Reading substitutions at an antibody interface: a PAS domain target

The target is a PAS domain-containing protein from Dietzia timorensis, and the binder is an antibody Fv made of a VH and a VL chain, each numbered sequentially along the sequence shown.

Target sequence: MPMVVFNHQGVIIDVNDAFADVLGRLRGDLLGIPGRDLGFVNVESKLDDALLWLFAGVTESLSVCCQLTSGEGLPVWTEMHMSVSIGRDHSEVLAIVQDRTDEMWDSGSSRDFGS

Starting binder: VH: QVQLVQSGSEVKKPGASVKVSCKASGYTFTSHMLSWVRQAPGQGLEWMGWIPPSLGRAKYGNNLQGRVTVTTDTSTATAYMEVRSLTSDDTAVYYCARVAGGRGEGGMDVWGQGTLVTVSS VL: DVVMTQSPLSLPVTLGQPASISCRSSQSLLQSNGNTYLNWFQQRPGQSPRRLIYKVSNRASGVPDRFSGSGSGTTFTLKISRVEAEDVGIYYCMQESPQGNTFGQGTKVEIK

Predicted complex (target, then binder):
């Protein structure tokens, strides 16, 4: 199950191998970068907006559909299920990531990844 | 007692900039976002943007994108809103408001007194 | 952007009678977490806005029980069961979402 953890500054502080594999990127290259830097098209606004809401305490959980950038520079269509958790020093956000890229190719359909 | 106290009214010429301050007291400044809302004379409320002080990254409304900068100074518990390249259409009362977090409420539960900015030639 | 449309824009009322204000959104306000962040504010003449209702139907602290909110999806209502003289002012709905906030145009409530 692909997973990524963000700190209260929106920076990636943990990923598992499944998430690294979804993006075709090395775990070490993902740690320490802002989540907004994962975006392919408009993910900077969607992912970062959701993180802002969660860390501001408006809600404890939220899902967003967004396109990420693979290590080869290609779009990866994802659905991120995010929740606030208690971290070492501050609240953190855990995201469970579903890769939806096969659904985009299999049906020839496109999805609105705005929300 | 939670309070938001804003800087005083200002008169500006077209093309100038204005920076409004909002000093928070009575709560942990970093535990809530601040929102900025303006109201032109005789008109409704317009959301301008918001910033969580701990994240340091603001979200802006579409109408003023590129001309508005929202910042915070956590050491003084003060938020700032700056509008550049002023026109007469920017004449308004500018409010800061605290976003109700921590209980999942949302909304703006505490409002500043407002700052009138007048843009005239 | 989400557009919020209020109706009516002007509402003359008789003291002691009920009043009702409608707010419609251009899209559903239901978030993926099951919540709807629809708020109502009151702005009395010469004052800052005051929060009345949050998350559709919850009264804010200090708001009299004659104010109630209801609705879902794209249609929302603020009701005042018995209008008092202090209820004069402009009432705004506002949606909240991660992409930003949008106010309705406002409804001016006046005593006939």
């Amino acid at each position: 199950m692909p997973m990524v953890v963000f700190n209260h500054q929106g920076v990636i502080i943990d990923v598992n191998d499944a998430f690294a594999d979804v993006l075709g990127r090395l775990r070490g290259d993902l740690l320490g970068i802002p989540g907004r830097d994962l975006g392919f098209v408009n993910v900077e606004s969607k992912l970062d907006d959701a993180l802002l809401w969660l860390f501001a305490g408006v809600t404890e959980s939220l899902s967003v559909c967004c396109q990420l950038t693979s290590g080869e520079g290609l779009p990866v269509w994802t659905e991120m299920h995010m929740s606030v958790s208690i971290g070492r020093d501050h609240s953190e956000v855990l995201a469970i990531v579903q890769d939806r890229t096969d659904e985009m190719w299999d049906s020839g359909s496109s999805r609105d990844f705005g929300s | 007692q939670v309070q938001l106290v804003q800087s005083g009214s200002e008169v500006k010429k077209p093309g100038a900039s204005v920076k409004v301050s909002c000093k928070a007291s009575g709560y942990t400044f970093t535990s809530h976002m601040l929102s900025w809302v303006r109201q032109a004379p005789g008109q409704g409320l317009e959301w301008m943007g918001w910033i969580p002080p701990s994240l340091g990254r603001a979200k802006y409304g579409n109408n003023l994108q590129g001309r508005v900068t929202v910042t915070t100074d956590t050491s003084t518990a003060t938020a700032y809103m700056e509008v550049r390249s002023l026109t007469s259409d920017d004449t308004a009362v500018y409010y800061c408001a605290r976003v109700a977090g921590g209980r999942g409420e949302g909304g703006m539960d505490v409002w500043g007194q407002g700052t009138l900015v007048t843009v005239s030639s | 952007d989400v557009v919020m449309t209020q109706s009516p824009l002007s509402l003359p009322v008789t003291l002691g009678q009920p009043a009702s204000i409608s707010c419609r959104s251009s899209q559903s306000l239901l978030q993926s977490n099951g919540n709807t962040y629809l708020n109502w504010f009151q702005q009395r003449p010469g004052q800052s806005p005051r929060r009345l209702i949050y998350k559709v139907s919850n009264r804010a602290s200090g708001v009299p029980d004659r104010f109630s909110g209801s609705g879902s999806g794209t249609t929302f209502t603020l009701k005042i069961s018995r209008v008092e003289a202090e209820d004069v002012g402009i009432y705004y709905c506002m949606q909240e979402s991660p992409q930003g906030n949008t106010f309705g145009q406002g409804t001016k409530v006046e005593i006939k």

Both the structures and the outcomes below are computed, not measured, so every statement about binding is a prediction.

Predict the outcome of VH R57Y/VL P98M, one substitution in CDR-H2 and one in CDR-L3 of the starting design, on complex formation with the target.
Result: Complex formation is predicted to be disfavoured, plainly so, and the starting design remains the running best. In it, VH R57 forms a salt bridge with target D48, though it also sits near the like-charged target R36, while VL P98 packs against target D49 and W53. The candidate has no reliably placed complex, so its new contacts can't be read. One likely factor is that tyrosine has no positive charge to offer D48, but the two changes are not separated.

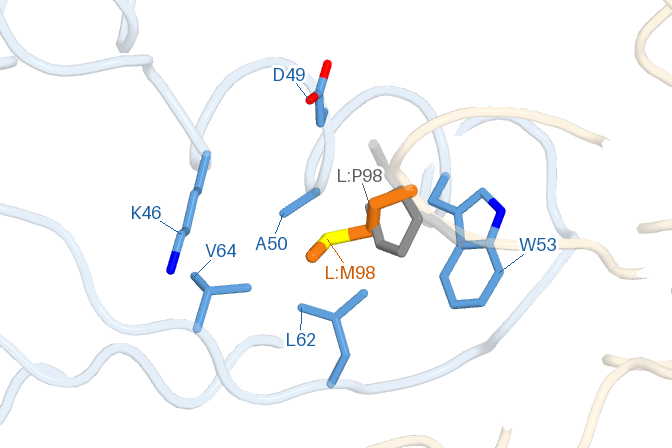
Close-up of VL P98M, with the old side chain gray, the new one orange and target residues including D49, A50, W53 and L62 blue. Dashes in these pictures mark polar contacts in a single prediction; the text counts only contacts that most of the models share.

Does VH R57Y/VL S32N, which pairs the same CDR-H2 substitution with one in CDR-L1, improve predicted binding to the target?
Result: No, it is predicted to make binding much worse, and the starting design stays in place. The side chain of VL S32 hydrogen-bonds to the backbone of target S63 and packs against that residue; VH R57 holds its salt bridge with D48. The variant's position on the target is again uncertain. Asparagine is polar but bulkier than serine, so it may not fit the same spot, and the arginine's charge is lost as well. Either change could contribute.

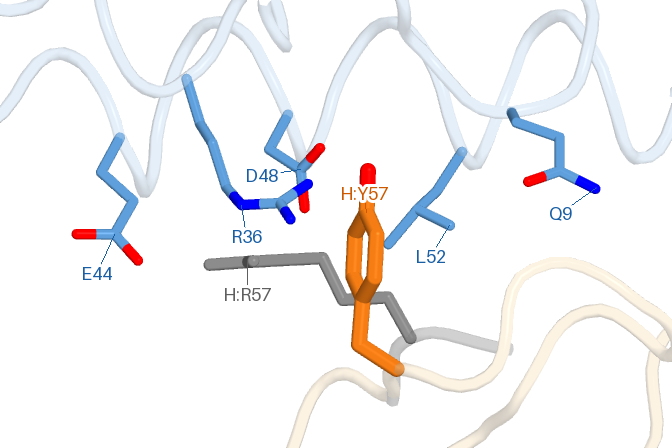
Close-up of VH R57Y, the variant laid onto the earlier design's pose, with target R36, D48 and L52 among the residues drawn.

How does VH W50M/VL S32Y/VL P98L, spread over CDR-H2, CDR-L1 and CDR-L3, alter the way the binder recognises the target?
Result: Recognition is predicted to worsen by a large margin, so nothing is carried forward. Before the change, VH W50 packs on target L52 and W53, VL S32 bonds to the backbone of S63, and VL P98 rests on D49 and W53. No trustworthy arrangement replaces these. Tyrosine keeps a hydroxyl but is far larger than serine, which may be too much for the S63 site; with three substitutions together, the blame can't be assigned.

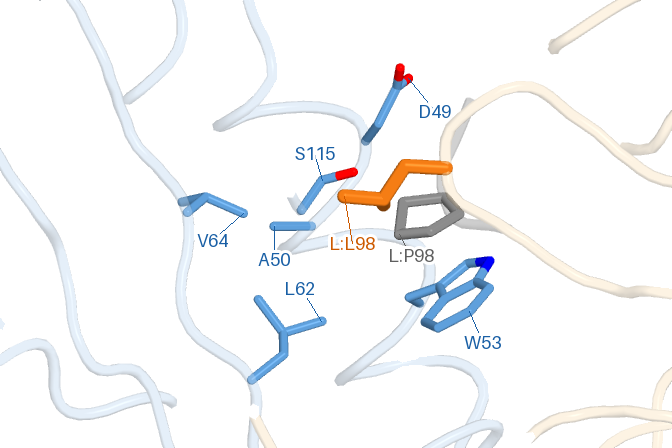
Close-up of VL P98L, with target D49, A50, W53 and L62 among the residues drawn.

Predict the outcome of VH G102T/VL E96Q, in CDR-H3 and CDR-L3, on complex formation with the target.
Result: Predicted to leave complex formation essentially unaffected, and the starting design is kept. VH G102 only grazes target G57, and threonine does the same. VL E96 makes slight contact with target W53, whereas glutamine packs against it more fully. Removing the negative charge may make the side chain easier to lay against an aromatic ring, but that extra contact brings no predicted gain for the pair.

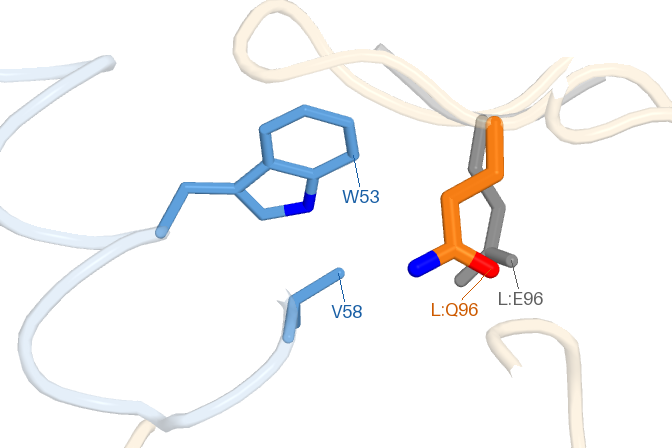
Close-up of VL E96Q beside target W53 and V58.

Does VH V99L/VL N33P, in CDR-H3 and CDR-L1, improve predicted binding to the target?
Result: No, it is predicted to make binding worse, and the starting design still stands. VH V99 has only a marginal contact with target V58. VL N33 does more: it hydrogen-bonds to target T59, and its side chain bonds to the backbone of S61. The candidate's pose can't be trusted, but proline's side chain has no hydrogen-bonding group, so the loss of those bonds is a reasonable, unisolated suspect.

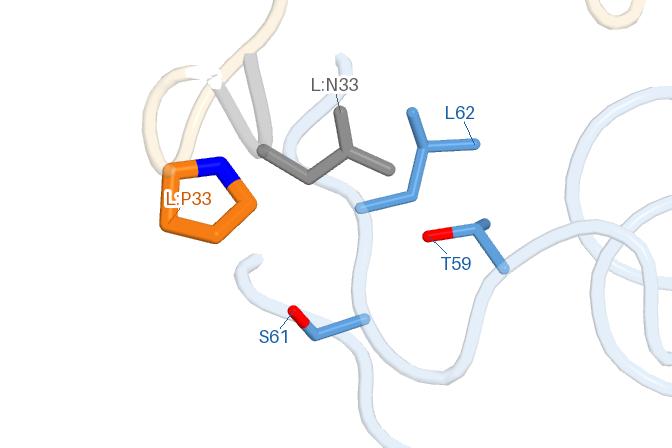
Close-up of VL N33P, with target T59, S61 and L62.

How does VH W50F/VL S97N, in CDR-H2 and CDR-L3, alter the way the binder recognises the target?
Result: Recognition is predicted to improve, and both substitutions enter the running best. VH W50 packs on target L52 and W53; phenylalanine keeps only L52. VL S97 and its asparagine replacement both just brush W53. Elsewhere, VL E96 now packs on W53, while the VH R57 salt bridge with D48 and the packing of VL Q31 on W53 disappear. Phenylalanine preserves an aromatic ring at lower bulk, but the contacts as a whole don't explain the gain.

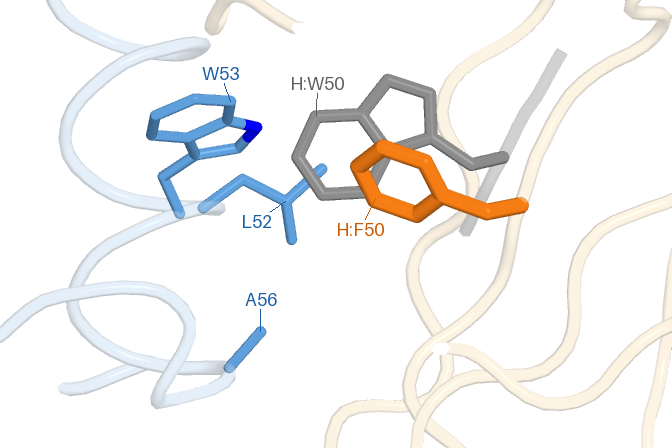
Close-up of VH W50F, with target L52, W53 and A56.

Predict the outcome of VH L55T/VH R57G/VL Q31L, two substitutions in CDR-H2 and one in CDR-L1, on complex formation with the target.
Result: Complex formation is predicted to be disfavoured, and the running best is unchanged. VH L55 packs on target H8, L52 and F55, but T55 only skims G57 and E60. VH R57, which lightly touches H8, D48 and L52, gives way to a glycine with no steady contact. VL position 31 moves from a faint touch on L62 to one on L52. The binder also settles in a different pose. Glycine's lack of a side chain may contribute, but the shifted pose blurs any residue-by-residue account.

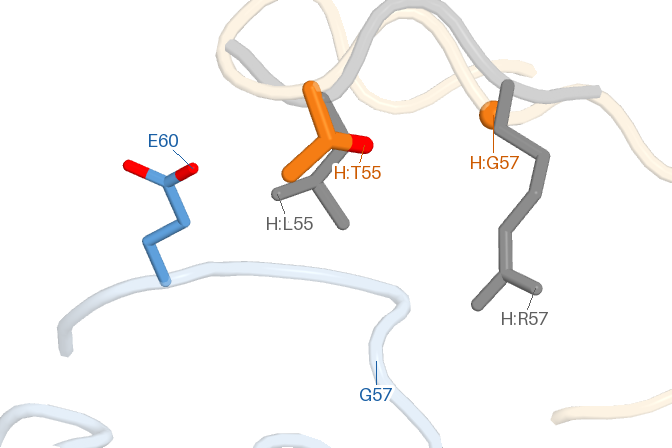
Close-up of VH L55T and VH R57G, the old binder laid onto the new pose, with target G57 and E60.

Does VL S32N/VL Y37I, both in CDR-L1, improve predicted binding to the target?
Result: No, it is predicted to make binding far worse, and neither substitution is kept. The running best uses the VL S32 side chain to bond to the backbone of target S63, and the ring of VL Y37 to pack on W53. The replacement contacts are unknown because the modelled complex is unreliable. Isoleucine is greasy but not aromatic, so it may be a poorer partner for W53; the asparagine could equally be at fault.

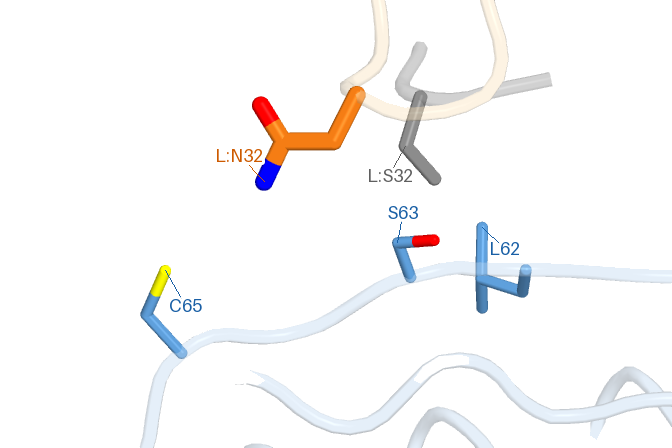
Close-up of VL S32N, with target L62, S63 and C65.

How does VL S32G/VL Y37T/VL N97T, two substitutions in CDR-L1 and one in CDR-L3, alter the way the binder recognises the target?
Result: Recognition is predicted to worsen greatly, leaving the running best as it was. The same two anchors are altered, VL S32 at target S63 and VL Y37 at W53, along with VL N97, which has only a passing contact with W53. No dependable pose emerges. Glycine has no side chain with which to make the serine's hydrogen bond, and threonine has no ring, so either loss could matter.

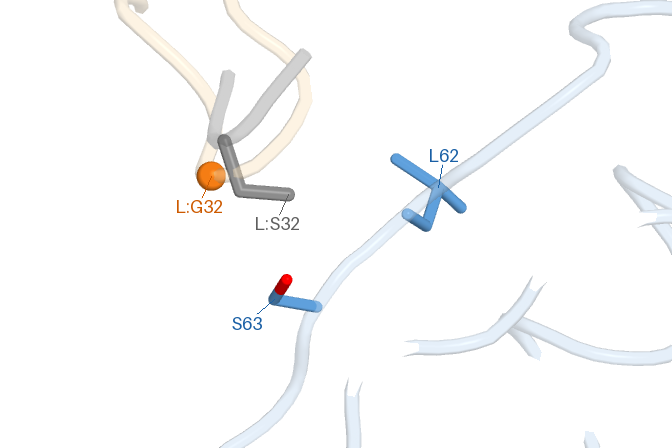
Close-up of VL S32G, the variant laid onto the earlier design's pose, with target L62 and S63.

Predict the outcome of VH R57G/VL Q31L, in CDR-H2 and CDR-L1, on complex formation with the target.
Result: Complex formation is predicted to be strongly disfavoured, so the running best holds. Several contacts actually grow: VL L31 packs on target W53 and L62, VH M33 on L52 and VH L55 on Q9, and the backbones of VH G102 and target G57 hydrogen-bond. Against that, VH P52 no longer packs on A56, and G57 of VH merely touches L52. Losing the arginine's charge near D48 may be costly, but the listed contacts don't account for so large a drop.

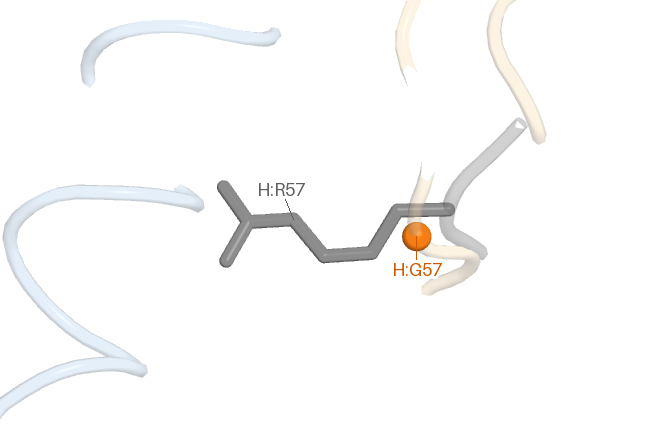
Close-up of VH R57G, the old binder laid onto the new pose, with no target residue near enough to be drawn.

Does VH P52I/VH L55M/VL Y37H, two substitutions in CDR-H2 and one in CDR-L1, improve predicted binding to the target?
Result: No, it is predicted to make binding much worse, and all three are dropped. VH I52 packs on target L52 and A56 just as proline did, and VL H37 still packs on W53. VH M55 keeps L52 but gives up H8 and F55. Meanwhile VH R57 regains its salt bridge with D48, and VL Q31 packs on W53 and L62. The contacts leave this result largely unexplained.

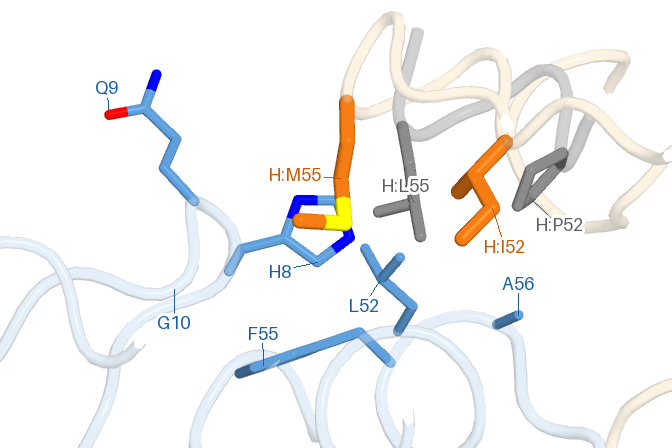
Close-up of VH P52I and VH L55M, with target H8, L52, F55 and A56 among the residues drawn.

How does VH P52L/VH L55T/VL Q31L, again in CDR-H2 and CDR-L1, alter the way the binder recognises the target?
Result: Recognition is predicted to improve, and all three substitutions join the running best. VH L52 packs on target L52, F55 and A56, adding F55 to what proline reached. VH T55 retains only H8, while VL L31 turns a faint touch on L62 into packing on both W53 and L62. The VH R57 salt bridge with D48 returns, VH G102 and target G57 bond backbone to backbone, and the VL Y37 side chain bonds to the backbone of V58. Added greasy surface against a largely hydrophobic patch is a plausible reason, though the three changes share the credit.

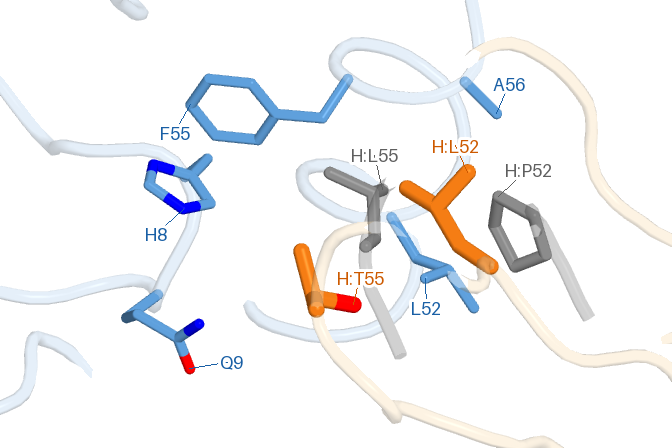
Close-up of VH P52L and VH L55T, with target H8, Q9, L52, F55 and A56.

Predict the outcome of VH G101D/VL S32T, in CDR-H3 and CDR-L1, on complex formation with the target.
Result: Predicted to leave complex formation about where it was, and the running best is retained. VL T32 keeps both the side-chain bond to the backbone of target S63 and the packing there, as might be expected of another small residue with a hydroxyl. VH D101 still brushes A56 and G57. VL N33 gains packing on L62 but loses its bond to the S61 backbone; the VH G102 bond to G57 and the VL Y37 bond to T59 also go.

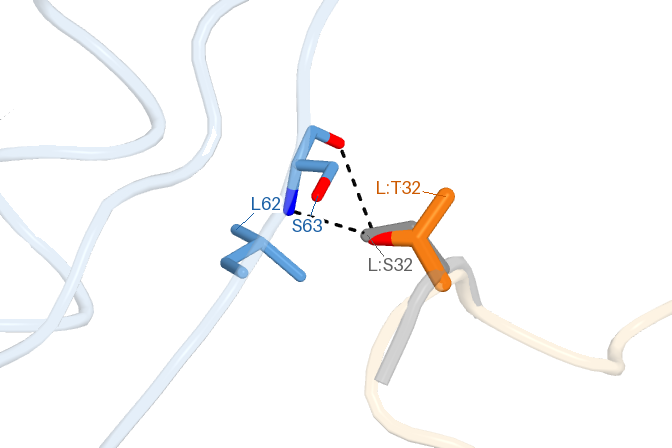
Close-up of VL S32T, with target L62 and S63.

Does VH F50W/VL N97S, which restores the starting residues in CDR-H2 and CDR-L3, improve predicted binding to the target?
Result: No, it is predicted to be roughly neutral, and F50 and N97 remain. Phenylalanine packs on target L52, tryptophan on W53 instead, and either residue at VL 97 just touches W53. Two hydrogen bonds vanish, from VL Y37 to the V58 backbone and from VL Q99 to D49. Both rings can pack on greasy neighbours, which may be why the swap costs little here.

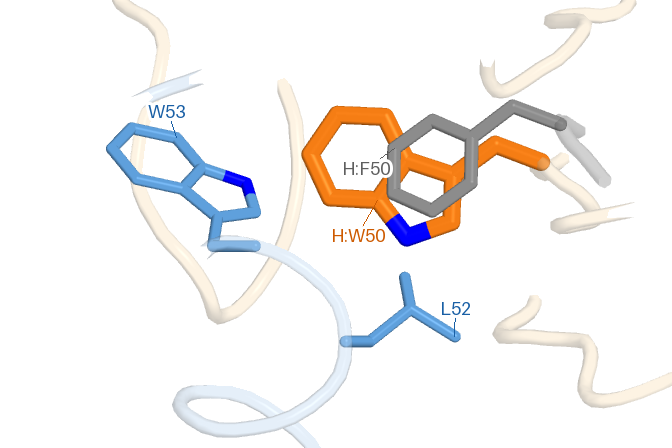
Close-up of VH F50W, with target L52 and W53.

How does VH S54H/VL N33H/VL Q99Y, in CDR-H2, CDR-L1 and CDR-L3, alter the way the binder recognises the target?
Result: Recognition is predicted to worsen severely, and the running best is untouched. VH S54 lies lightly against target H8 and Q9, VL N33 bonds to T59 and to the backbone of S61, and VL Q99 bonds to D49. The new complex is too uncertain to interpret. All three replacements are bulkier, so crowding is possible, but no single one can be blamed.

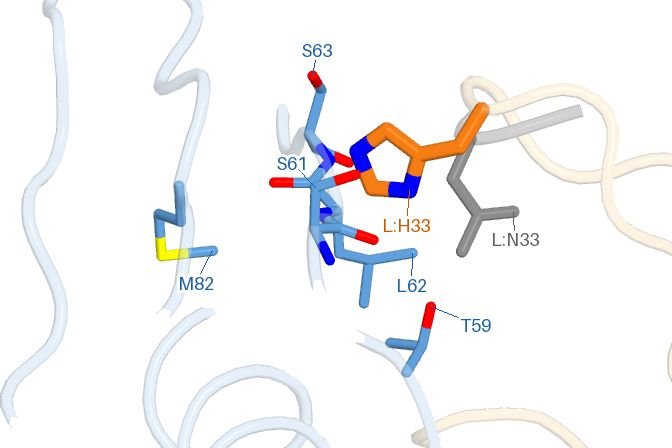
Close-up of VL N33H, the variant laid onto the earlier design's pose, with target T59, S61, L62 and S63 among the residues drawn.

Predict the outcome of VH M33L/VH R103S, in CDR-H1 and CDR-H3, on complex formation with the target.
Result: Complex formation is predicted to be favoured, and both substitutions are adopted. VH L33 packs on target L52 and A56 exactly as methionine did, and VH S103 skims G57 as arginine did. VH T55 now also packs on Q9, but the VL Y37 bond to the V58 backbone and the VL Q99 bond to D49 are lost. Leucine suits the greasy site as methionine does; the contacts don't show where the gain comes from.

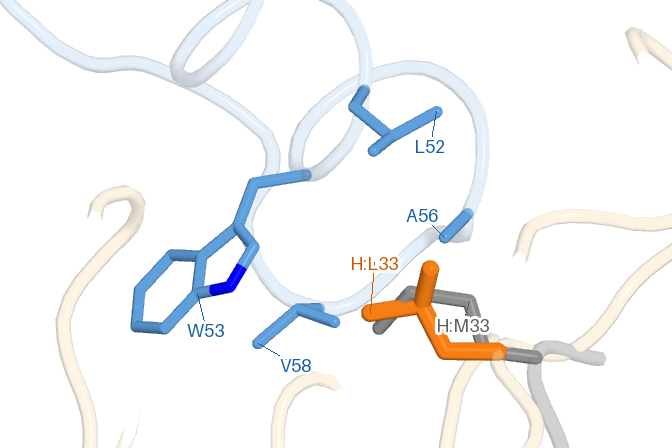
Close-up of VH M33L, with target L52, W53, A56 and V58.

Does VH S31R/VL L31R, in CDR-H1 and CDR-L1, improve predicted binding to the target?
Result: No, it is predicted to make binding far worse, and neither arginine is kept. VL L31 packs on target W53 and L62, but R31 only grazes L62. VH R31 lightly touches F55 as well as A56, where serine met A56 alone. VL P98 gains packing on A50, and VL Q99 bonds to D49. Putting a charge where a greasy side chain packed is a likely cost, though the VH change may share it.

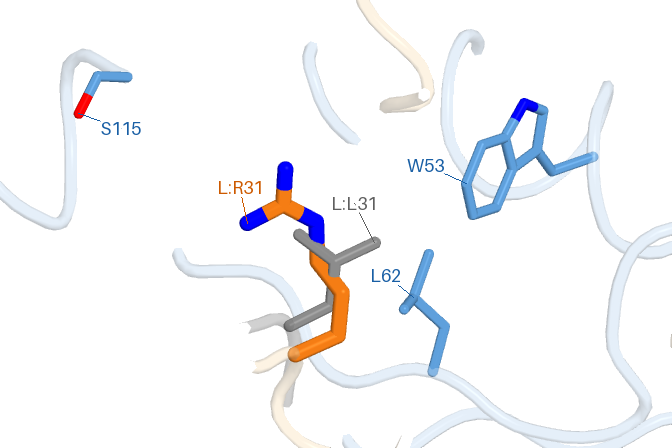
Close-up of VL L31R, with target W53, L62 and S115.

The overall best is therefore the candidate with VH M33L/R103S added to the earlier gains. Against the start it carries VH M33L/W50F/P52L/L55T/R103S and VL Q31L/S97N, and it is predicted to bind far better.

Final binder: VH: QVQLVQSGSEVKKPGASVKVSCKASGYTFTSHLLSWVRQAPGQGLEWMGFILPSTGRAKYGNNLQGRVTVTTDTSTATAYMEVRSLTSDDTAVYYCARVAGGSGEGGMDVWGQGTLVTVSS VL: DVVMTQSPLSLPVTLGQPASISCRSSQSLLLSNGNTYLNWFQQRPGQSPRRLIYKVSNRASGVPDRFSGSGSGTTFTLKISRVEAEDVGIYYCMQENPQGNTFGQGTKVEIK

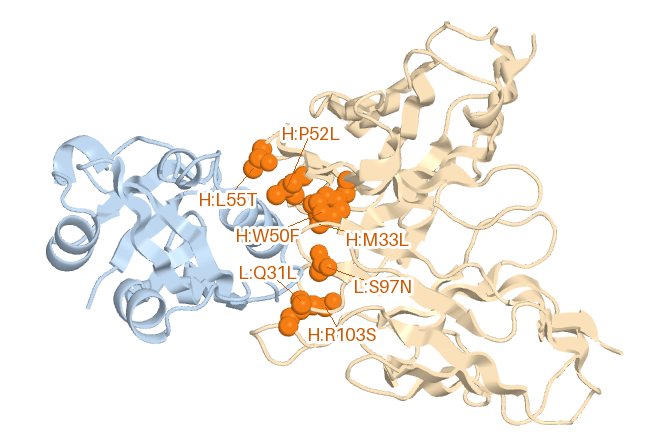
The whole final complex, target pale blue and binder pale orange, with the side chains that differ from the start shown as orange spheres.

What does this target want from a binder? The predictions favor greasy side chains facing target L52, W53, F55, A56 and L62. VH 33 and VH 52 do well with leucine, and VH 50 with an aromatic ring, phenylalanine or tryptophan; methionine there appears only in a failed group. VL 31 accepts leucine in the final design, although leucine also appears in two losing groups that share VH R57G, and arginine there belongs to a losing pair. VH 55 is context-dependent: threonine occurs in both a losing and a winning group.

Polar positions look less forgiving. The predictions favor keeping VH R57, which faces target D48; both tyrosine and glycine there occur only in losing groups. VH K59 forms a salt bridge with D49 and was never varied, so its importance is untested. At VL 32, a small side chain with a hydroxyl suits the S63 backbone: serine and threonine hold up, while asparagine, tyrosine and glycine appear only in large losses. VL N33, bonded to T59 and S61, is best left alone, since proline and histidine both come with losses. So is VL Y37 on W53, where isoleucine, threonine and histidine all do, and VL P98, where methionine and leucine do. Because these substitutions were tested in groups, each is a caution, not a proven cause. A last caution is that counting contacts is not enough: some candidates gain contacts and are still predicted to bind far worse.